The target is a pyridoxamine 5'-phosphate oxidase family protein.

Target sequence: MKTIEEIREFANQNPTTWLSTSVGDQPHLRAMAMWFADESGFYFHTGTQKRLSVQLKNNPKVELGFFNPGDGMGSMQMVRVTGKIEQVKDESLREKLLEDRPWLHDVFKAFPDGELFIFRIAHGEAQYWDMSLNCREKDTPPIVF

Starting minibinder: EKEYEKIDKSKFKGKNGFAAYALAIKLVAAESGEEPDIDDDLFDFGSFPYSEEDIKAIREALQ

Predicted starting complex, target first:
């Protein structure tokens, strides 16, 4: 059984995720990298010029899939996270993001009508899976955080 | 012919080098008024962590 701390560490080590959204009853999906996760949540960023930002503003419910394919010998691992995003407007985090990821300056220079949209999932449910849990998912409840 | 076709792919050697190359294509195309040969809705290329080597390659492509 994984703790929420171990799940966050897994996400930090495997930050590429498929992040799902909904437009009405239609799911939408894209690949993106998580920025970081800590005790305050799972943090992401995108631009306001992207469809993702519009979809999140209209429906903040998301599901994330973090996946490590392993070595092909049954060592694959997955984490699912569900929750609602909230926009992060903290100026010091915005400054740190731009310092840590300087290519974002080039992005918004090229697309000047766009702005940074930072968001997090602070509360929700997380579920870990690997082959030791195969066919036992009913006995492994999600972790509420 | 197109400005983004001049980008040297071999400069993108980091862990996320292909994504960095795709981002460079997108940015060069935007600067030159061209349509990029890169889907921008399925992948959020701005979100991936890039090495210093790949960041340098992106910026060199924009010069």

All structures and binding outcomes here come from computed models of the complex, not from measurements.

What happens when the binder's loop takes Gly46 to Val and Tyr50 to Trp? Gly46 makes a backbone hydrogen bond to the target's Trp103, and Tyr50 rests against that residue. The design comes out far behind the starting binder in the prediction. Trp50 keeps its contact, but Val46 trades the bond for packing on target Leu104 and Val107, and binder Leu27 loses contacts. Crowding is a plausible cause.

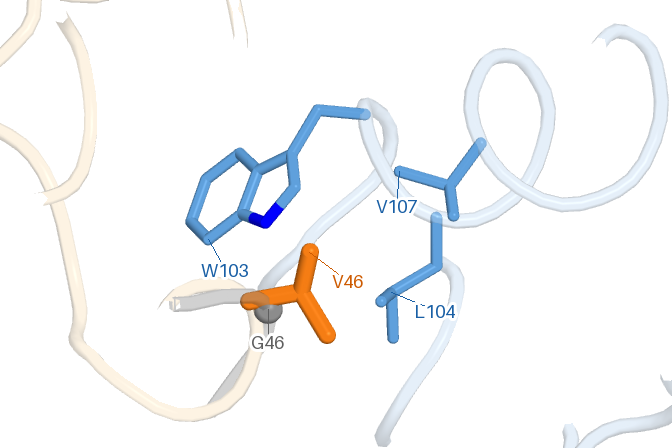
Gly46 to Val beside target Trp103, Leu104 and Val107, with the old residue gray, the new orange and the target's residues blue. Only one of the repeated predictions is pictured each time, with dashes for its possible hydrogen bonds; the text counts only contacts that most of the models share.

How do Leu23 to Phe and Phe48 to Ala fare? Leu23, in the first helix, touches target Trp103 and Val107, while loop residue Phe48 covers target Thr16, Met32 and Ala33. This is a much poorer predicted binder. Phe23 keeps both partners, but Ala48 leaves all three, suggesting that this patch needs a large side chain.

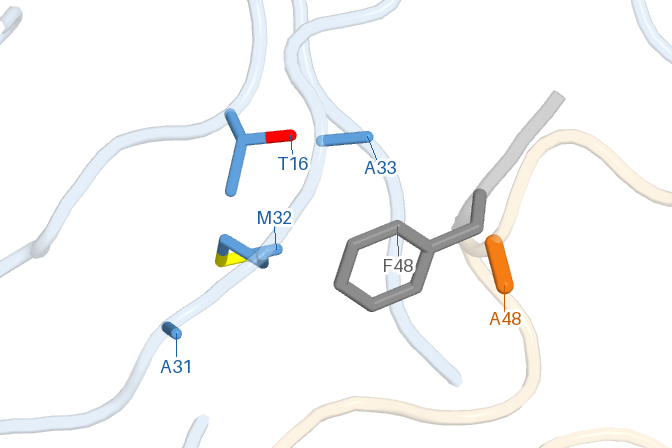
Phe48 to Ala, with target Thr16, Ala31, Met32 and Ala33.

What about Leu27 to Phe with Tyr50 to Glu? Leu27, in the first helix, lies against target Asp106 and Val107, and Tyr50 against target Trp103. The pair is expected to reduce affinity. Phe27 extends to target Ala110 and Phe111, yet the second helix loses contacts with target Pro102. Glu50 still meets Trp103, though a carboxylate probably suits that ring poorly.

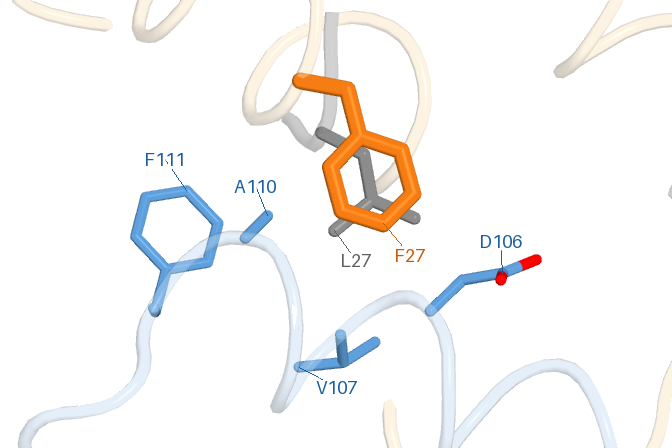
Leu27 to Phe, with target Asp106, Val107, Ala110 and Phe111.

What comes of Phe43 to Ile and Leu62 to Ile? Phe43, in the loop, sits on target Ala31, and Leu62, in the second helix, on target Asp106. Predicted binding is about unchanged, so the starting binder remains the incumbent. Ile43 only grazes Ala31 and Ile62 keeps its contact, so both positions seem to have some latitude.

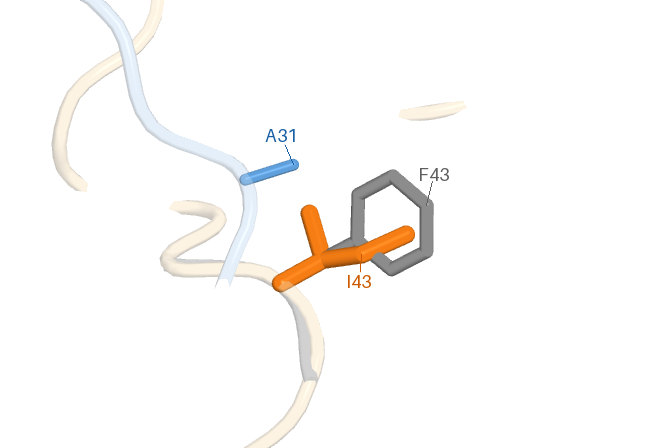
Phe43 to Ile beside target Ala31.

How does the binder respond to Ser32 to Asn and Tyr50 to Leu? Ser32, in the first helix, has no lasting target contact, while Tyr50 leans on target Trp103. The design comes out ahead in the prediction and becomes the incumbent. Asn32 likewise makes no steady contact, and Leu50 stays on Trp103. Leucine may fit the indole well, but the two effects cannot be separated.

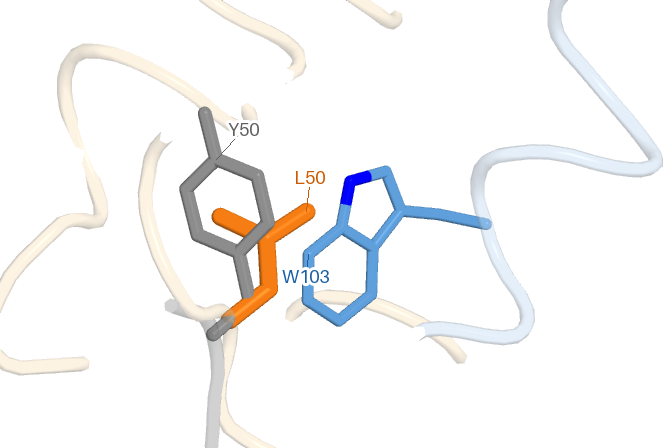
Tyr50 to Leu beside target Trp103.

What follows from Lys26 to Leu and Ile55 to Val? Lys26, in the first helix, brushes target Phe111, and Ile55, in the second, contacts target Trp103. These mutations are expected to enhance affinity, and both are carried forward. Their contacts hardly change, although binder Leu27 regains a contact with target Val107. An uncharged side chain near Phe111 may help.

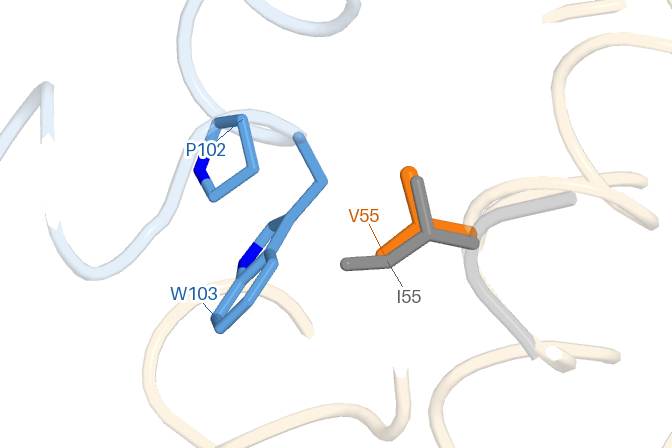
Ile55 to Val, with target Pro102 and Trp103.

What if Phe43 to Tyr accompanies Leu50 to Val? The old residues touch target Ala31 and Trp103, respectively. In the prediction, this design falls behind the incumbent. Both contacts survive, so they do not explain the drop.

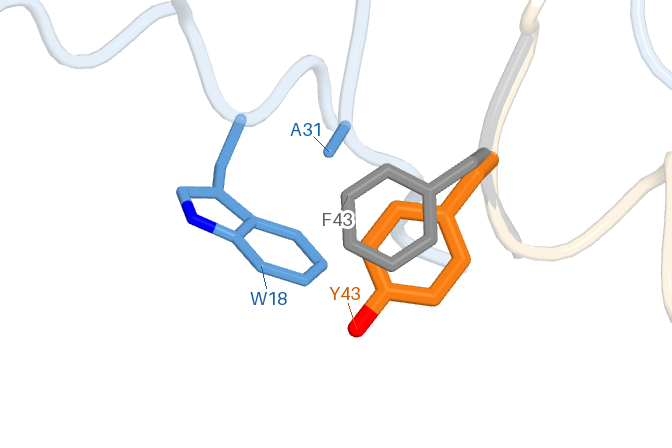
Phe43 to Tyr, with target Trp18 and Ala31.

Where do Leu23 to Ile, Phe43 to Leu, Phe48 to Gln and Val55 to Ala lead? Leu23 skims target Trp103 and Val107, Phe43 touches target Ala31, Phe48 spans target Thr16 and Ala31 through Ala33, and Val55 meets Trp103. The result is a far poorer predicted binder, with no reliable placement on the target. Losing the Phe48 ring again is a suspect, though any of the four could contribute.

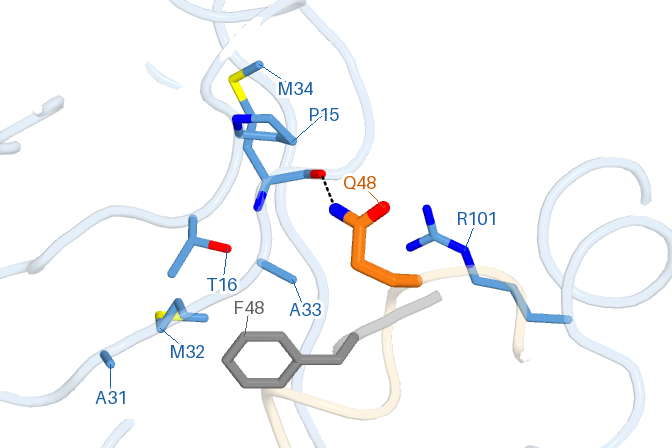
Phe48 to Gln, with target residues including Thr16, Ala31, Met32 and Ala33.

What do Asp44 to Glu and Leu50 to Lys do? Loop residue Asp44 pairs backbones with target Ala31, rests on Met32, hydrogen-bonds to Thr46 and forms a salt bridge with the target's Lys50. Binder Leu50 touches target Trp103. The mutations are expected to reduce affinity sharply, and the model cannot settle on a bound arrangement. Glutamate may be too long for that polar network, or lysine unwelcome beside the indole.

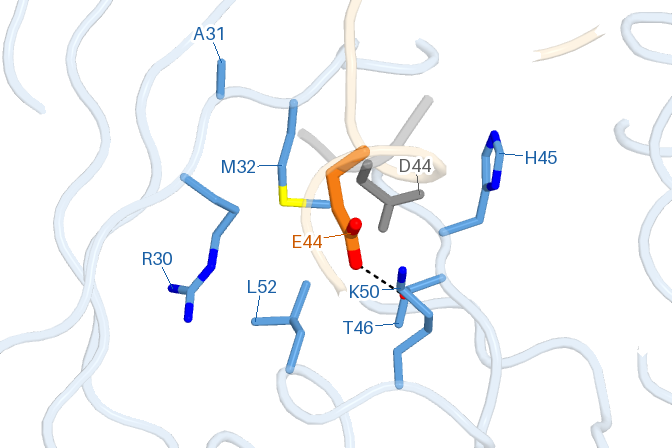
Asp44 to Glu, with target residues including Ala31, Met32, Thr46 and Lys50.

How do Leu26 to Met, Leu27 to Gly, Asp41 to Ser and Phe43 to Leu compare with the incumbent? Leu26 grazes target Phe111, and Leu27 now covers target Asp106, Val107, Ala110 and Phe111. In the loop, Asp41 forms a salt bridge with target Arg51, and Phe43 touches target Ala31. The design lands far behind in the prediction. Met26 packs against Phe111 and Leu43 holds Ala31, but Gly27 gives up nearly all packing and Ser41 loses the charge pair. Both losses probably hurt, and glycine may also loosen the helix.

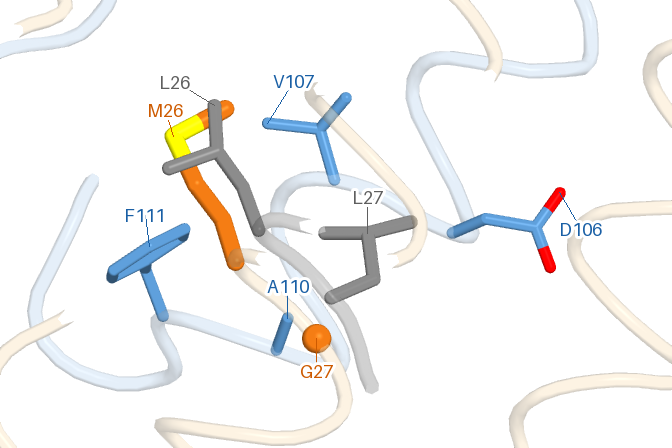
Leu27 to Gly and Leu26 to Met, with target Asp106, Val107, Ala110 and Phe111.

What is the effect of Leu42 to Glu and Pro49 to Lys in the loop? Leu42 shares a backbone hydrogen bond with target Ala31, while Pro49 lightly touches target Ala33, Arg101 and Trp103. This makes a poorer predicted binder. Glu42 loses the bond, and Lys49 makes only faint contacts. Either mutation could disturb the loop's shape.

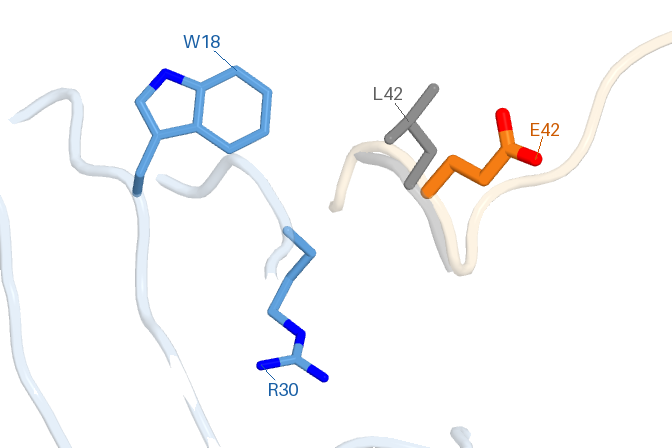
Leu42 to Glu, with target Trp18 and Arg30.

How does Leu26 to Tyr work with Asp44 to Gly? Leu26 is at the edge of target Phe111, and Asp44 engages target Ala31, Met32, Thr46 and Lys50. Together they are expected to reduce affinity. Tyr26 settles on Phe111, but Gly44 keeps only the backbone bond, and binder Leu42 and Phe43 lose their hold on Ala31. The aspartate side chain seems to help position the loop.

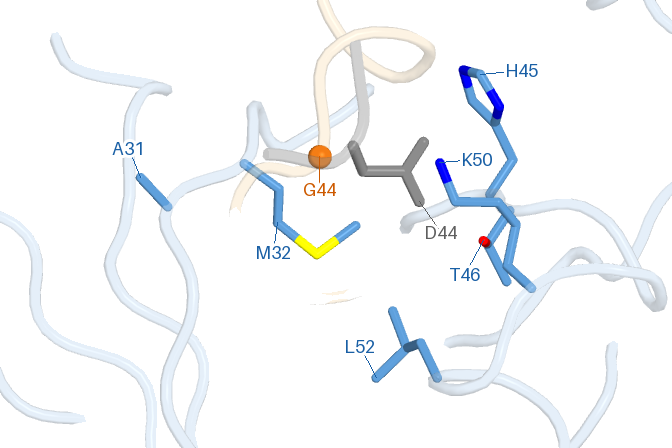
Asp44 to Gly, with target residues including Ala31, Met32, Thr46 and Lys50.

What happens with Leu26 to Met and Leu50 to Tyr? Leu26 brushes target Phe111, and Leu50 lies on target Trp103. The prediction is roughly level, and the incumbent stays. Both replacements keep those contacts. Since restoring tyrosine costs nothing evident in this pairing, leucine's earlier advantage at position 50 is uncertain.

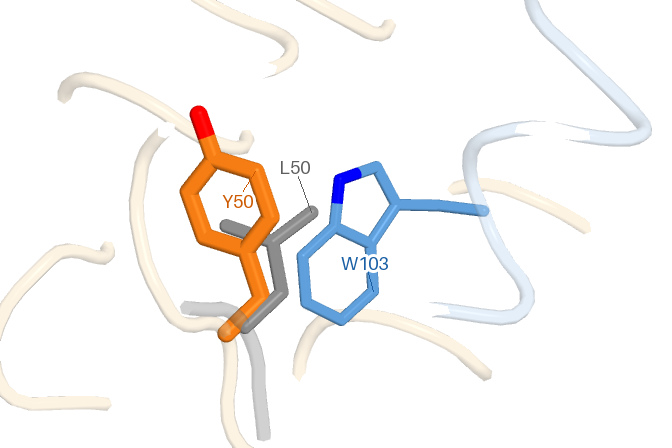
Leu50 to Tyr beside target Trp103.

What about Asp44 to Ala and Gly46 to Ala? Asp44 holds target Ala31, Met32, Thr46 and Lys50, while Gly46 bonds to target Trp103. This design trails the incumbent in the prediction. Both backbone bonds and the Met32 contact remain, but the links to Thr46 and Lys50 vanish, and binder Leu27 leaves target Ala110 and Phe111. The missing carboxylate is a likely factor, though the added methyl at 46 may matter too.

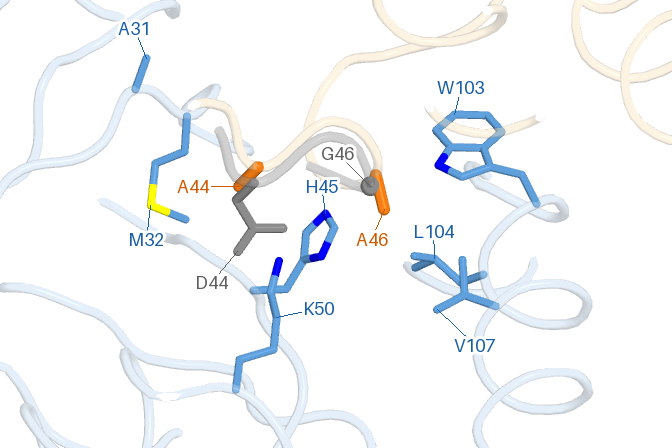
Asp44 to Ala and Gly46 to Ala, with target residues including Ala31, Met32, Lys50 and Trp103.

How do Phe18 to Trp, Glu31 to Lys, Phe45 to Leu and Glu52 to Asp turn out? The first two lie in the first helix, the third in the loop and the fourth in the second helix, and none steadily touches the target. The design is a better predicted binder and becomes the incumbent. Leu45 just reaches target Lys50, while binder Leu26 now packs against target Phe111 and binder Ser47 against target Ala33. The benefit is probably indirect and cannot be assigned to one mutation.

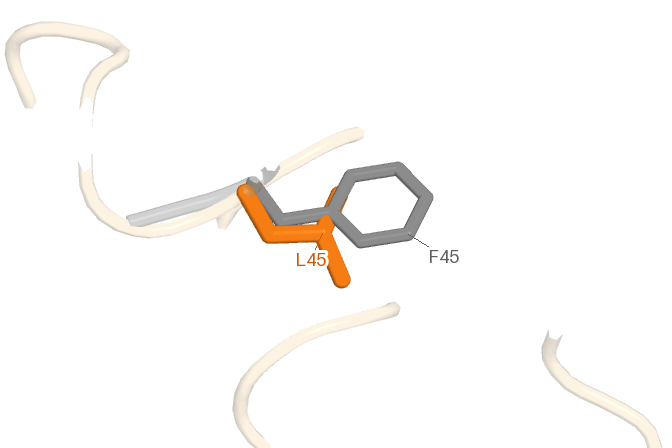
Phe45 to Leu, with no target residue near enough to be drawn.

What results from Leu27 to Ile, Asp40 to Tyr, Phe43 to Arg and Leu50 to Tyr? Leu27 covers the target from Asp106 to Phe111, loop residue Asp40 makes a backbone hydrogen bond to target Lys50, Phe43 touches target Ala31, and Leu50 touches target Trp103. A large reduction in affinity is expected, and no dependable complex emerges. Removing an acid and adding a base near the target's Lys50 and Arg51 may be unfavorable, but the cause is unresolved.

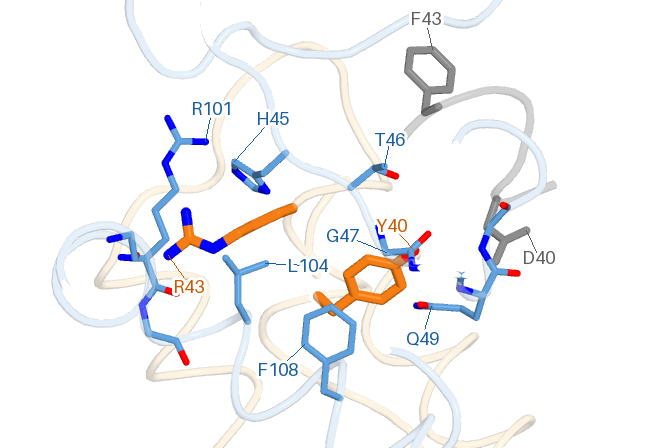
Asp40 to Tyr and Phe43 to Arg, laid onto the incumbent's pose, with target residues including Thr46, Lys50 and Arg101.

How does the loop take Leu42 to Asp and Gly46 to Glu? The old residues bond through their backbones to target Ala31 and Trp103, respectively. The design comes out behind in the prediction. Glu46 keeps its bond, adds a salt bridge to target Lys50 and touches target Leu104 and Val107. Asp42, like Glu42 earlier, loses the Ala31 bond, which may outweigh those additions.

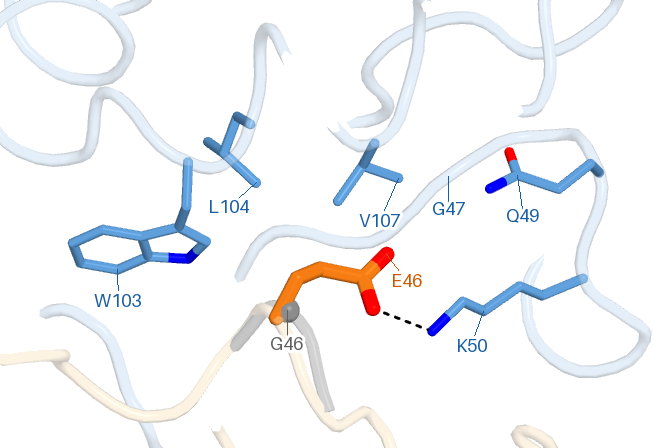
Gly46 to Glu, with target residues including Lys50, Trp103, Leu104 and Val107.

What if the mutations are Leu42 to Tyr and Gly46 to Phe? Again the starting points are the backbone bonds to target Ala31 and Trp103. This is a poorer predicted binder than the incumbent. Tyr42 preserves its bond, while Phe46 loses its own and presses against target Gly47, Gln49, Lys50, Val107 and Phe108. Those extra contacts apparently do not compensate.

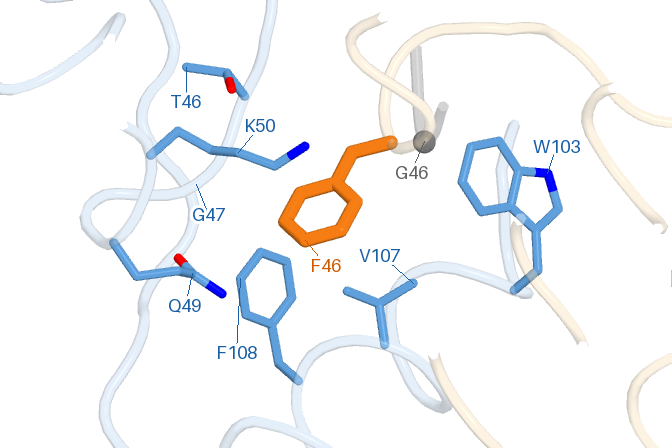
Gly46 to Phe, with target residues including Lys50, Trp103, Val107 and Phe108.

Which design is best overall? It carries Phe18 to Trp, Lys26 to Leu, Glu31 to Lys, Ser32 to Asn, Phe45 to Leu, Tyr50 to Leu, Glu52 to Asp and Ile55 to Val. It comes out far ahead of the starting binder in the prediction, with a confidently modelled interface.

Final sequence: EKEYEKIDKSKFKGKNGWAAYALAILLVAAKNGEEPDIDDDLFDLGSFPLSDEDVKAIREALQ

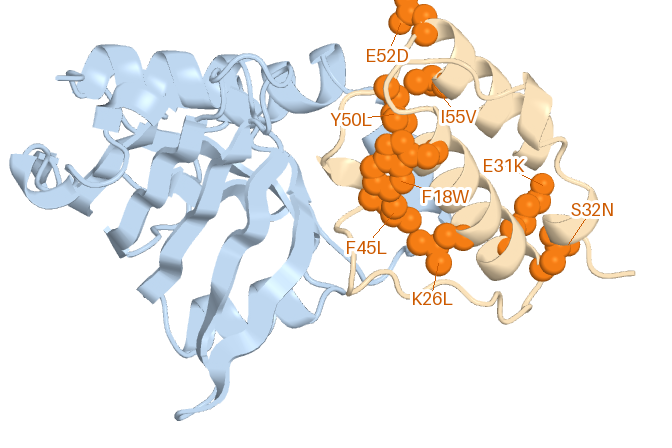
The final complex, with the target pale blue, the binder pale orange and the mutated side chains as orange spheres.

What does this target want from a binder? The predictions favor a loop that pairs backbones with target Ala31 through binder positions 42 and 44. They favor Asp44 to reach target Thr46 and Lys50, Asp40 and Asp41 near target Lys50 and Arg51, Gly46 beside target Trp103, and Phe48 over target Met32 and Ala33. Nonpolar side chains at binder positions 23, 26, 27, 30, 50 and 55 cover target Trp103, Val107, Ala110 and Phe111, while binder Arg59 pairs with target Asp106.

Although every mutation was tried in combination, the predictions argue against replacing Asp44 or Gly46, stripping nonpolar bulk from 27 or 48, and placing acids at 42 or charges at 50. They favor preserving the loop's hydrogen bonds over simply adding contacts.